# Changing a nanobody against an HK97 gp10 family phage protein

The target is an HK97 gp10 family phage protein from Limosilactobacillus.

Target sequence: MSKNFVKLEGITELSNGLKDRTHMSDVKAIVKQNGAELQSKAQDNMDQAYTKGYSTGATKRSTSVRIADRGLTAIVGPHTKYFSYLEYGTRFMDAKPTLGPALTYQALRFVDQLNRLFM

Starting nanobody, numbered sequentially rather than by an antibody scheme: QVQLVESGGGLVQAGGSLRLSCAASGFTSGKSYTHWYRQAPGKEREWVAAISDSGSDTHYADSVKGRFTISRDNAKNTVYLQMNSLKPEDTAVYYCNVLYLGGEGRIRLYWGQGTQVTVSS

Co-folded model of the target and the binder:
């Protein structure tokens, strides 16, 4: 039930209905690039949201990108144990969302880039 | 979840018109793109047209520009392909698909079963 990571998942059914020049390598490249961009966007959001006491840089530096599912999935998130308190808040601290908004932003770009492969 | 059913195919004389429908069921809100493809016997599947979920962005293959119009009615969850000035080379099975962005960045691709269009001389 960890909420420390988000995923960009590409399409597993690419062979039918696409133009001849569309290849799995193009999908994998888009996944990799969007994973890197998602990481950067999350880290930028952390720079802006974590302004005092809680913004030591550790969460930002721990934010990783992992490519999975034979290149069709990018998994992005920080590794600090306290990230969920920062992201979702507590009864004593307001939420400072960073990764969630980054995913929302990047997922739209991801699908737009994949859509171009279908045209 | 989403199922797509194409309809509106049939036999028509050259110069005629047909309107294809792609009806979605099980739709949930989210960013999506709908495409039409076609496949003639012995040929590779060919992209025909695309429309965004809002209907504001449309795109056409060069072979159909000016003759085909893609549109949508979101109240009915249906995308249309109006095909005018049909030619024998438009003869194919026409397929729709939907590229759907779900929550958490998960993308799904749904296909319909196809509808036959035959244009006679």
């Amino acid at each position: 039930m960890s909420k420390n990571f988000v995923k960009l998942e590409g399409i597993t059914e690419l062979s039918n209905g696409l133009k001849d020049r569309t290849h799995m390598s193009d999908v994998k490249a888009i996944v990799k690039q969007n994973g890197a961009e998602l990481q950067s966007k999350a880290q930028d959001n952390m720079d802006q949201a974590y302004t005092k006491g809680y913004s030591t840089g550790a969460t930002k530096r721990s934010t990783s990108v992992r490519i999975a599912d034979r290149g069709l999935t990018a998994i992005v998130g920080p590794h600090t144990k306290y990230f969920s308190y920062l992201e979702y808040g507590t009864r004593f601290m307001d939420a400072k969302p960073t990764l969630g908004p980054a995913l929302t932003y990047q997922a739209l770009r991801f699908v737009d880039q994949l859509n171009r492969l279908f045209m | 979840q989403v199922q797509l059913v194409e309809s509106g195919g049939g036999l028509v004389q050259a110069g005629g018109s047909l309107r294809l429908s792609c009806a979605a069921s099980g739709f949930t809100s989210g960013k999506s793109y709908t495409h039409w493809y076609r496949q003639a016997p012995g040929k590779e599947r060919e992209w025909v047209a695309a429309i965004s979920d809002s209907g504001s962005d449309t795109h056409y293959a060069d072979s159909v520009k000016g003759r085909f119009t893609i549109s949508r009615d979101n109240a009915k969850n249906t995308v249309y392909l109006q095909m005018n000035s049909l030619k024998p080379e438009d003869t194919a099975v026409y397929y729709c698909n939907v590229l759907y962005l779900g929550g958490e960045g998960r993308i799904r691709l749904y296909w319909g079963q196809g509808t036959q269009v035959t244009v006679s001389s």

All structures and outcomes here are computed, and none has been checked by experiment.

## S32Y/D57S/E104D

Q: Binder S32 (CDR1) and D57 (CDR2) have no lasting contacts, while E104 (CDR3) grazes target K7 and L103. What does S32Y/D57S/E104D do?

A: The mutant ranks far worse than the start, which remains the incumbent. It has no reliable pose, and the sparse original contacts do not explain why.

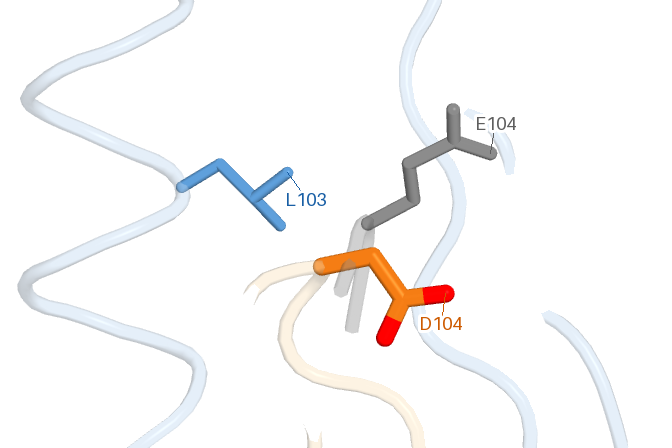
E104D near target L103, overlaid on the earlier pose, with the old side chain gray, the new orange and the target blue. Dashes in these pictures mark polar contacts in a single prediction; the description keeps to bonds found in a majority of the models.

## R106E

Q: Binder R106 (CDR3) lies against target E9 in a salt bridge. How does R106E fare?

A: Predicted binding is far weaker, with no dependable pose. Glutamate probably turns attraction to E9 into repulsion.

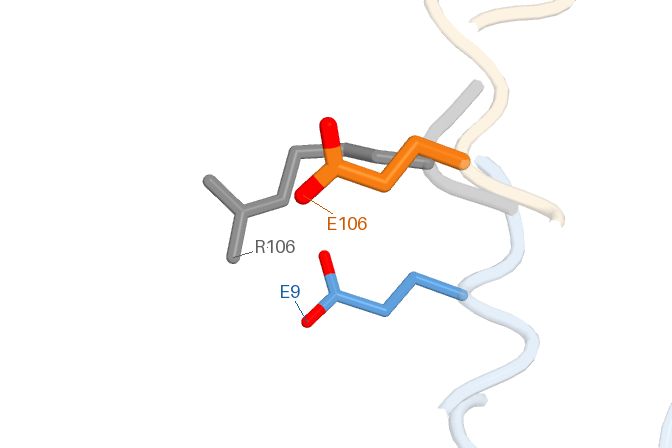
R106E beside target E9, overlaid on the earlier pose.

## K31L/E104D/L109G

Q: Binder K31 (CDR1) touches target L108, binder E104 skims target K7 and L103, and binder L109 (CDR3) meets target I11 and F118. What follows from K31L/E104D/L109G?

A: Computed binding goes down. L31 loses contact, D104 only skims K7, and G109 just reaches I11. Lost hydrophobic packing is a plausible cause, though no change is isolated.

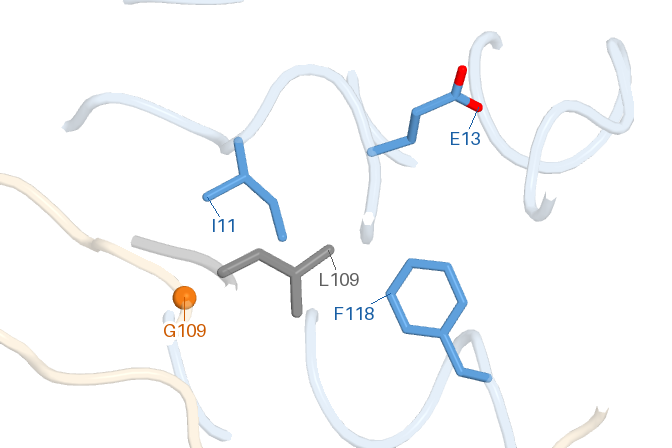
L109G with target I11, E13 and F118.

## I107V

Q: Binder I107 (CDR3) nestles among target I11, F110, V111 and L114. What is the effect of I107V?

A: It ranks better and becomes the incumbent. Valine gives up I11, keeps the other contacts and forms a backbone-to-backbone hydrogen bond with target E9. The smaller hydrophobic side chain may fit this patch more comfortably.

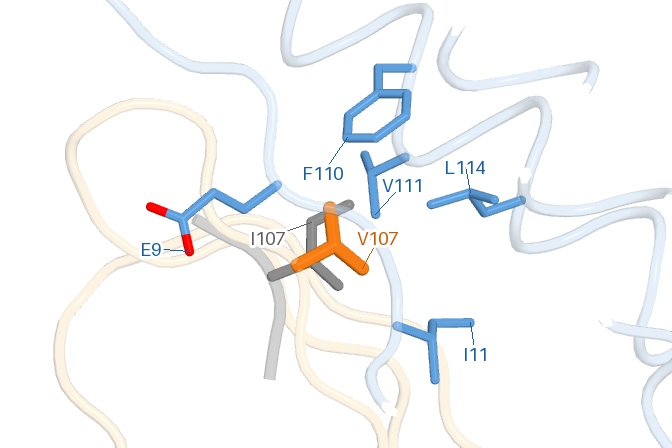
I107V with target E9, I11, F110, V111 and L114.

## K31E/Y33W/R108G

Q: Binder K31 touches target L108. Binder Y33 (CDR1) rests on target V111, D112 and N115, hydrogen-bonding to D112, while binder R108 (CDR3) has no stable partner. How does K31E/Y33W/R108G compare?

A: The predicted effect is strongly negative, and no convincing pose emerges. Removing positive charge near an acidic target residue or enlarging the ring could be responsible.

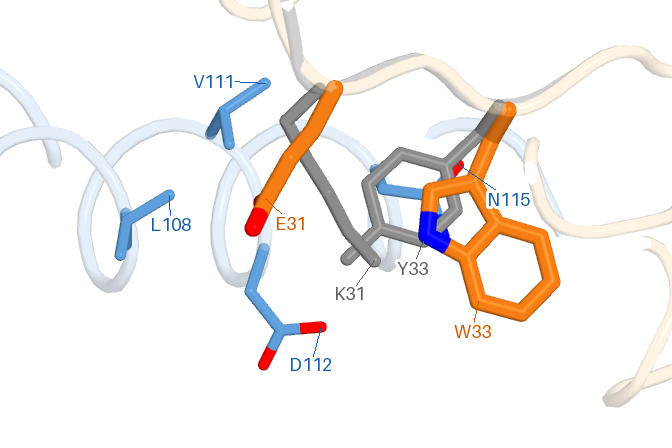
Y33W and K31E overlaid on the earlier pose, with target L108, V111, D112 and N115.

## S52D/V107I/L109Q

Q: Binder S52 (CDR2) makes no lasting contact. Binder V107 meets target E9, F110, V111 and L114, and binder L109 meets target I11 and F118. What about S52D/V107I/L109Q?

A: This mutant ranks worse. D52 stays free, Q109 keeps leucine's partners, and I107 regains I11. The backbone bond to E9 survives, so it does not require valine. A polar glutamine against hydrophobic residues may contribute to the decline.

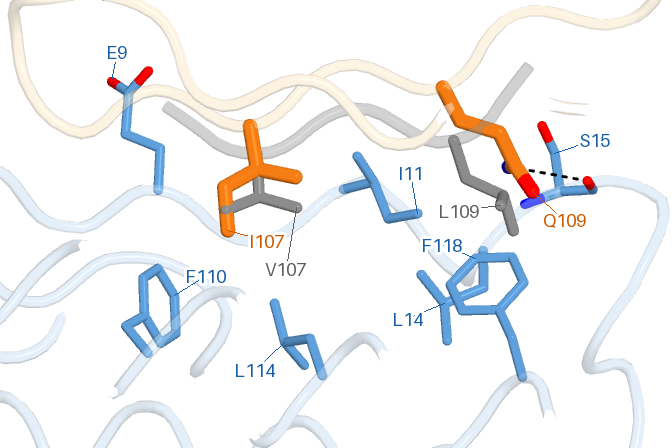
V107I and L109Q with target residues including E9, I11 and F118.

## S32E

Q: Binder S32 has no regular partner on the target. Does S32E matter?

A: Computed binding goes down sharply. E32 finds no partner either, but the pose moves and binder L99 loses target I11. The effect seems indirect, perhaps through the shape of CDR1.

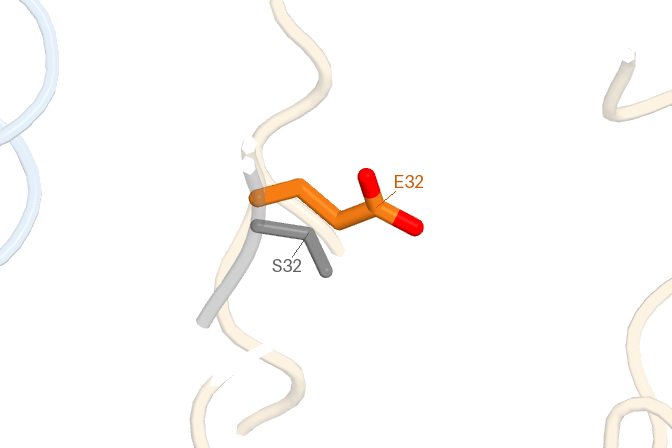
S32E, with no target residue close enough to draw.

## H35K/L99M/E104R

Q: Binder H35 (CDR1) hydrogen-bonds to target N115 and touches F118 and M119. Binder L99 (CDR3) contacts target I11, V111, L114, N115 and F118, while binder E104 brushes target K7 and L103. Where does H35K/L99M/E104R land?

A: Predicted binding is stronger, and all three changes carry forward. K35 bonds to both the side chain and backbone of N115 and retains M119. M99 keeps leucine's partners except I11, and R104 remains peripheral. Lysine's reach may help, but the credit cannot be divided here.

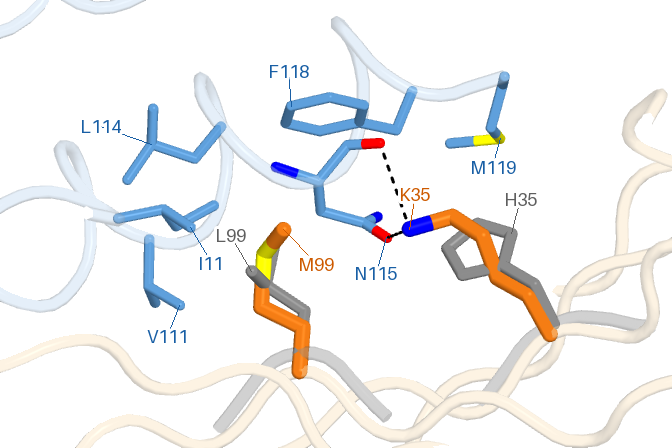
L99M and H35K with target I11, V111, L114, N115, F118 and M119.

## Y110R

Q: Binder Y110 (CDR3) makes no consistent contact. What comes of Y110R?

A: The predicted effect is positive, making this the incumbent. R110 forms a salt bridge with target E13, the likely source of the gain. Elsewhere, binder Y33 trades target V111 and D112 for R116 and M119, and binder K35 bonds to the backbone of target F118.

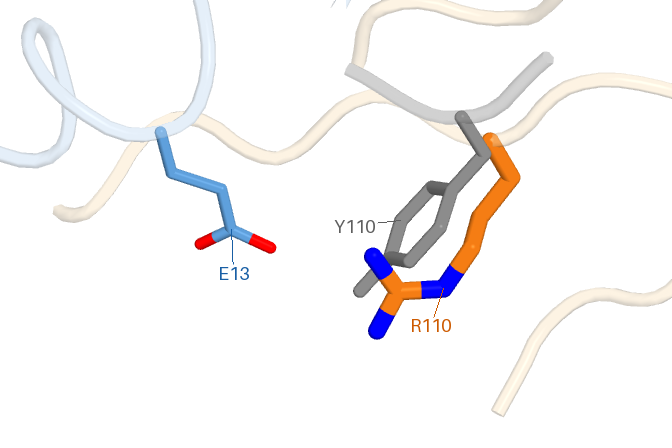
Y110R with target E13.

## V107S

Q: Binder V107 now sits against target G10, L14, V111 and L114, with its backbone bonded to E9. How does V107S perform?

A: It ranks far worse. Serine makes only glancing contacts and loses the backbone bond. It is probably too small and polar for this hydrophobic patch.

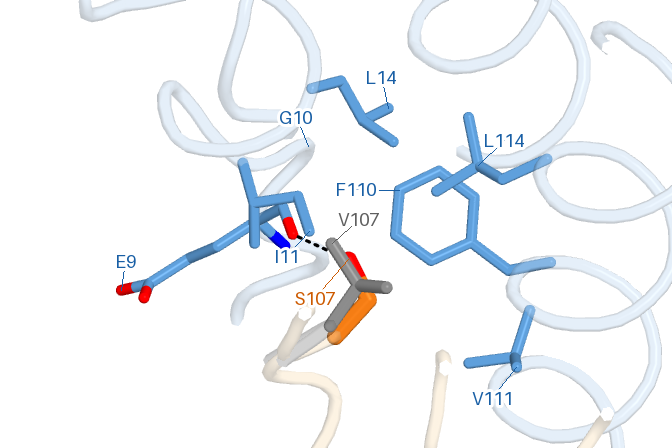
V107S with target residues including E9, L14, V111 and L114.

## Y33N

Q: Binder Y33 lies on target N115 and M119 and hydrogen-bonds to R116. What happens with Y33N?

A: Predicted binding is much weaker. Asparagine touches only N115, and binder K35 and A50 also lose target M119. It seems too short to span the surface that tyrosine covers.

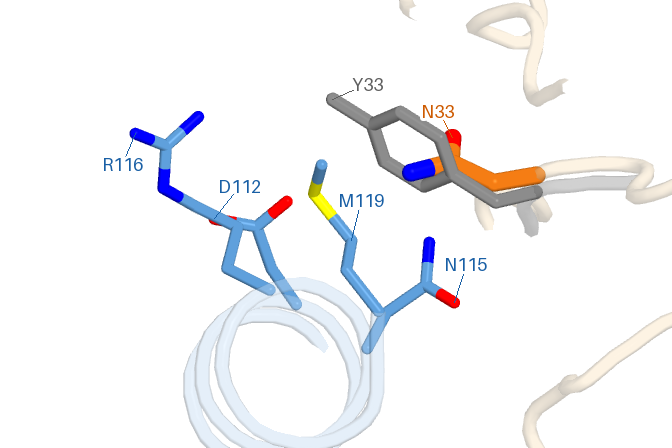
Y33N with target D112, N115, R116 and M119.

## L109F

Q: Binder L109 now fits against target L14, G17 and L18. What does L109F bring?

A: Computed binding goes down. Phenylalanine keeps only L14, and binder Y33 slips from target R116 and M119. The rigid ring may fit this helix less well than leucine does.

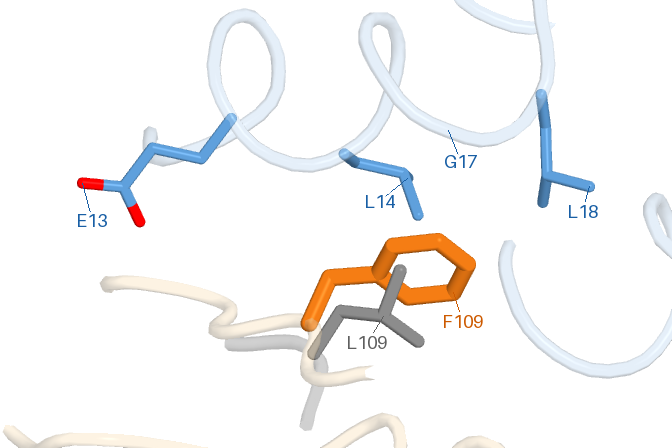
L109F with target E13, L14, G17 and L18.

## M99Q/V107L/L109R

Q: Binder M99 contacts target L14, L114, N115 and F118. Binder V107 meets target E9, G10, L14, V111 and L114, and binder L109 meets target L14, G17 and L18. How does M99Q/V107L/L109R rank?

A: Far worse, and without a trustworthy pose. Polar and charged side chains probably suit this hydrophobic core poorly, though the separate effects are unknown.

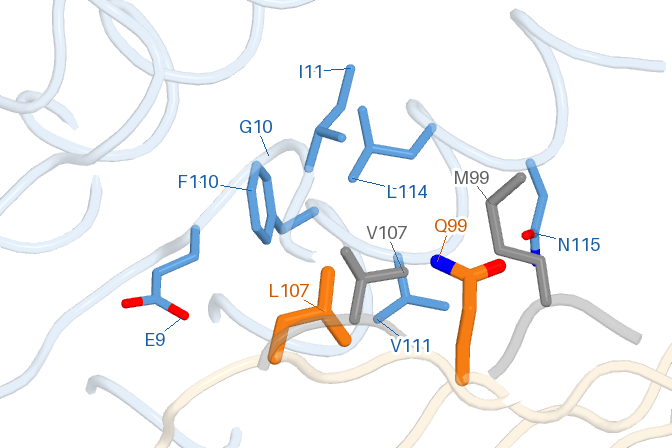
V107L and M99Q with target residues including E9, V111, L114 and N115.

## M99L

Q: Binder M99 touches target L14, L114 and F118 and also N115, with which it has a backbone hydrogen bond. What does M99L alone do?

A: The predicted effect is negative. Leucine gains target I11 and V111 but loses L14, F118 and the hydrogen bond. Methionine's flexible, unbranched chain appears to suit the incumbent's pose better.

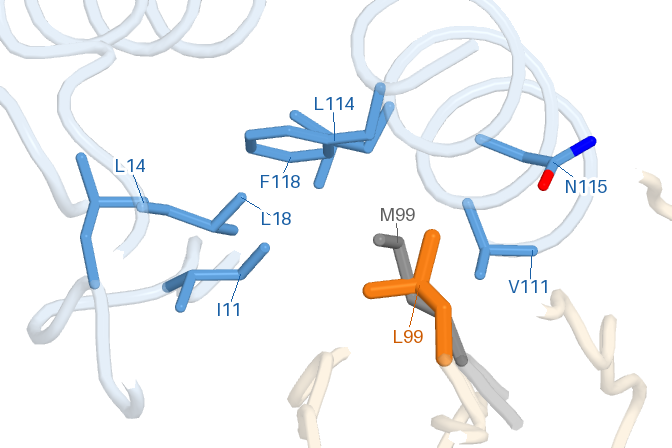
M99L with target residues including I11, L14, V111 and F118.

## Y33R

Q: Binder Y33 covers target N115 and M119 while bonding to R116. How does Y33R compare?

A: Computed binding goes down steeply. Arginine keeps N115 and M119 and makes a backbone hydrogen bond with N115, but the R116 bond disappears, and binder K35 loses its hold on the N115 side chain. Length evidently is not enough, and positive charge near R116 may be unfavorable.

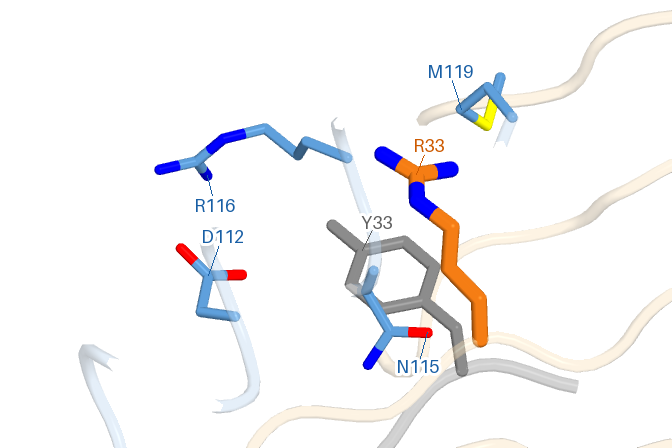
Y33R with target D112, N115, R116 and M119.

## K35H/M99L/L109Q

Q: Binder K35 bonds to target N115 and F118 and touches M119. Binder M99 meets target L14, L114, N115 and F118, and binder L109 meets target L14, G17 and L18. What results from K35H/M99L/L109Q?

A: The mutant ranks worse. H35 lacks lysine's bonds to the target backbone, L99 swaps L14 for I11, and Q109 exchanges its packing for a bond to the backbone of target E13. Each loss could contribute.

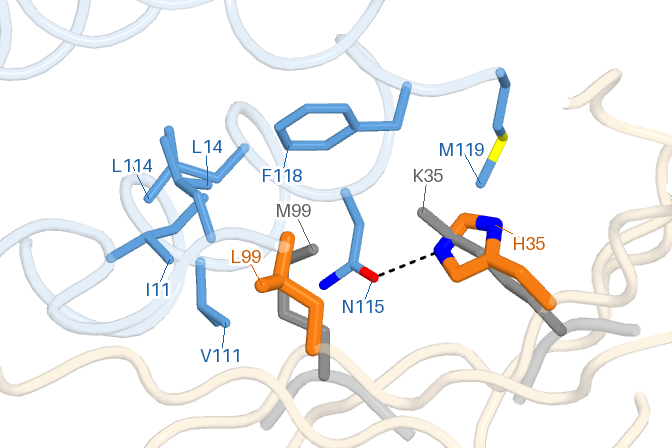
M99L and K35H with target residues including L14, N115, F118 and M119.

## Y33D/L101F/R106H

Q: Binder Y33 contacts target N115, R116 and M119, binder L101 (CDR3) touches target A107 and V111, and binder R106 pairs with target E9. What is the outcome of Y33D/L101F/R106H?

A: Predicted binding is far weaker, with no credible pose. Losing tyrosine fits the earlier results at that position, but the other changes may share the blame.

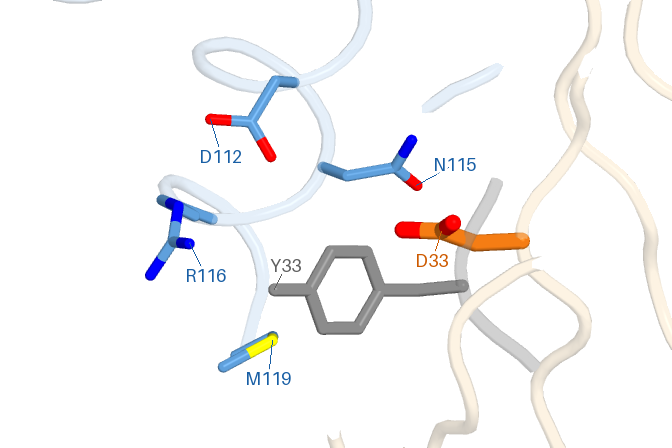
Y33D with target D112, N115, R116 and M119.

## D57W/Y100F/R106H

Q: Binder D57 now forms a salt bridge with target R116, as binder R106 does with target E9. Binder Y100 (CDR3) grazes target V111. How does D57W/Y100F/R106H fare?

A: It ranks worse. W57 leans on target M119, F100 still grazes V111, and H106 hydrogen-bonds to E9. These contacts probably fail to make up for the lost salt bridges.

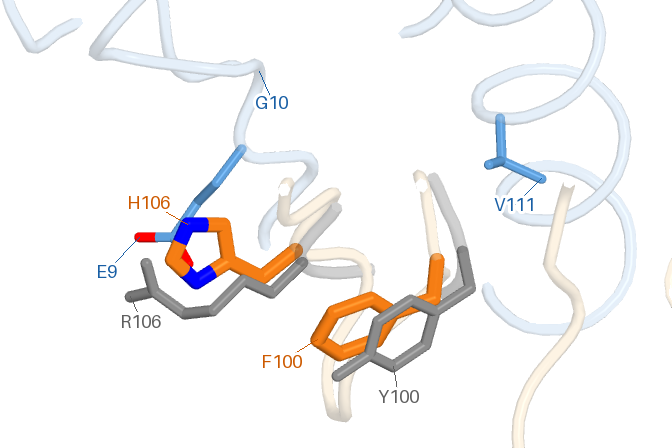
R106H and Y100F with target E9, G10 and V111.

## What the target wants

The best design carries H35K/L99M/E104R/I107V/Y110R and ranks far better than the start, with a confidently predicted interface.

Final sequence: QVQLVESGGGLVQAGGSLRLSCAASGFTSGKSYTKWYRQAPGKEREWVAAISDSGSDTHYADSVKGRFTISRDNAKNTVYLQMNSLKPEDTAVYYCNVMYLGGRGRVRLRWGQGTQVTVSS

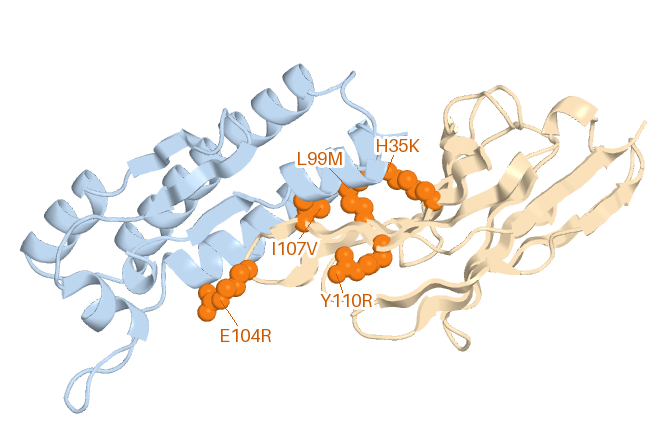
The final complex, with the target pale blue, the binder pale orange and the changed side chains as orange spheres.

The predictions favor a hydrophobic CDR3 core of binder M99, V107 and L109 against target L14, L18, V111, L114 and F118, with the backbones of binder G105 and V107 bonded to target E9. Around it they favor complementary charges: binder R106 at target E9, binder R108 and R110 at target E13, and binder D57 at target R116.

In CDR1, they favor tyrosine at binder position 33, spanning target N115, R116 and M119. Binder K35 reaches the neighboring target backbone, though its benefit is never isolated.

They argue against serine at binder position 107, an aromatic ring at 109, an acid at 106, and asparagine or arginine at 33. Even a position without contacts needs care, since glutamate at binder position 32 greatly weakens predicted binding.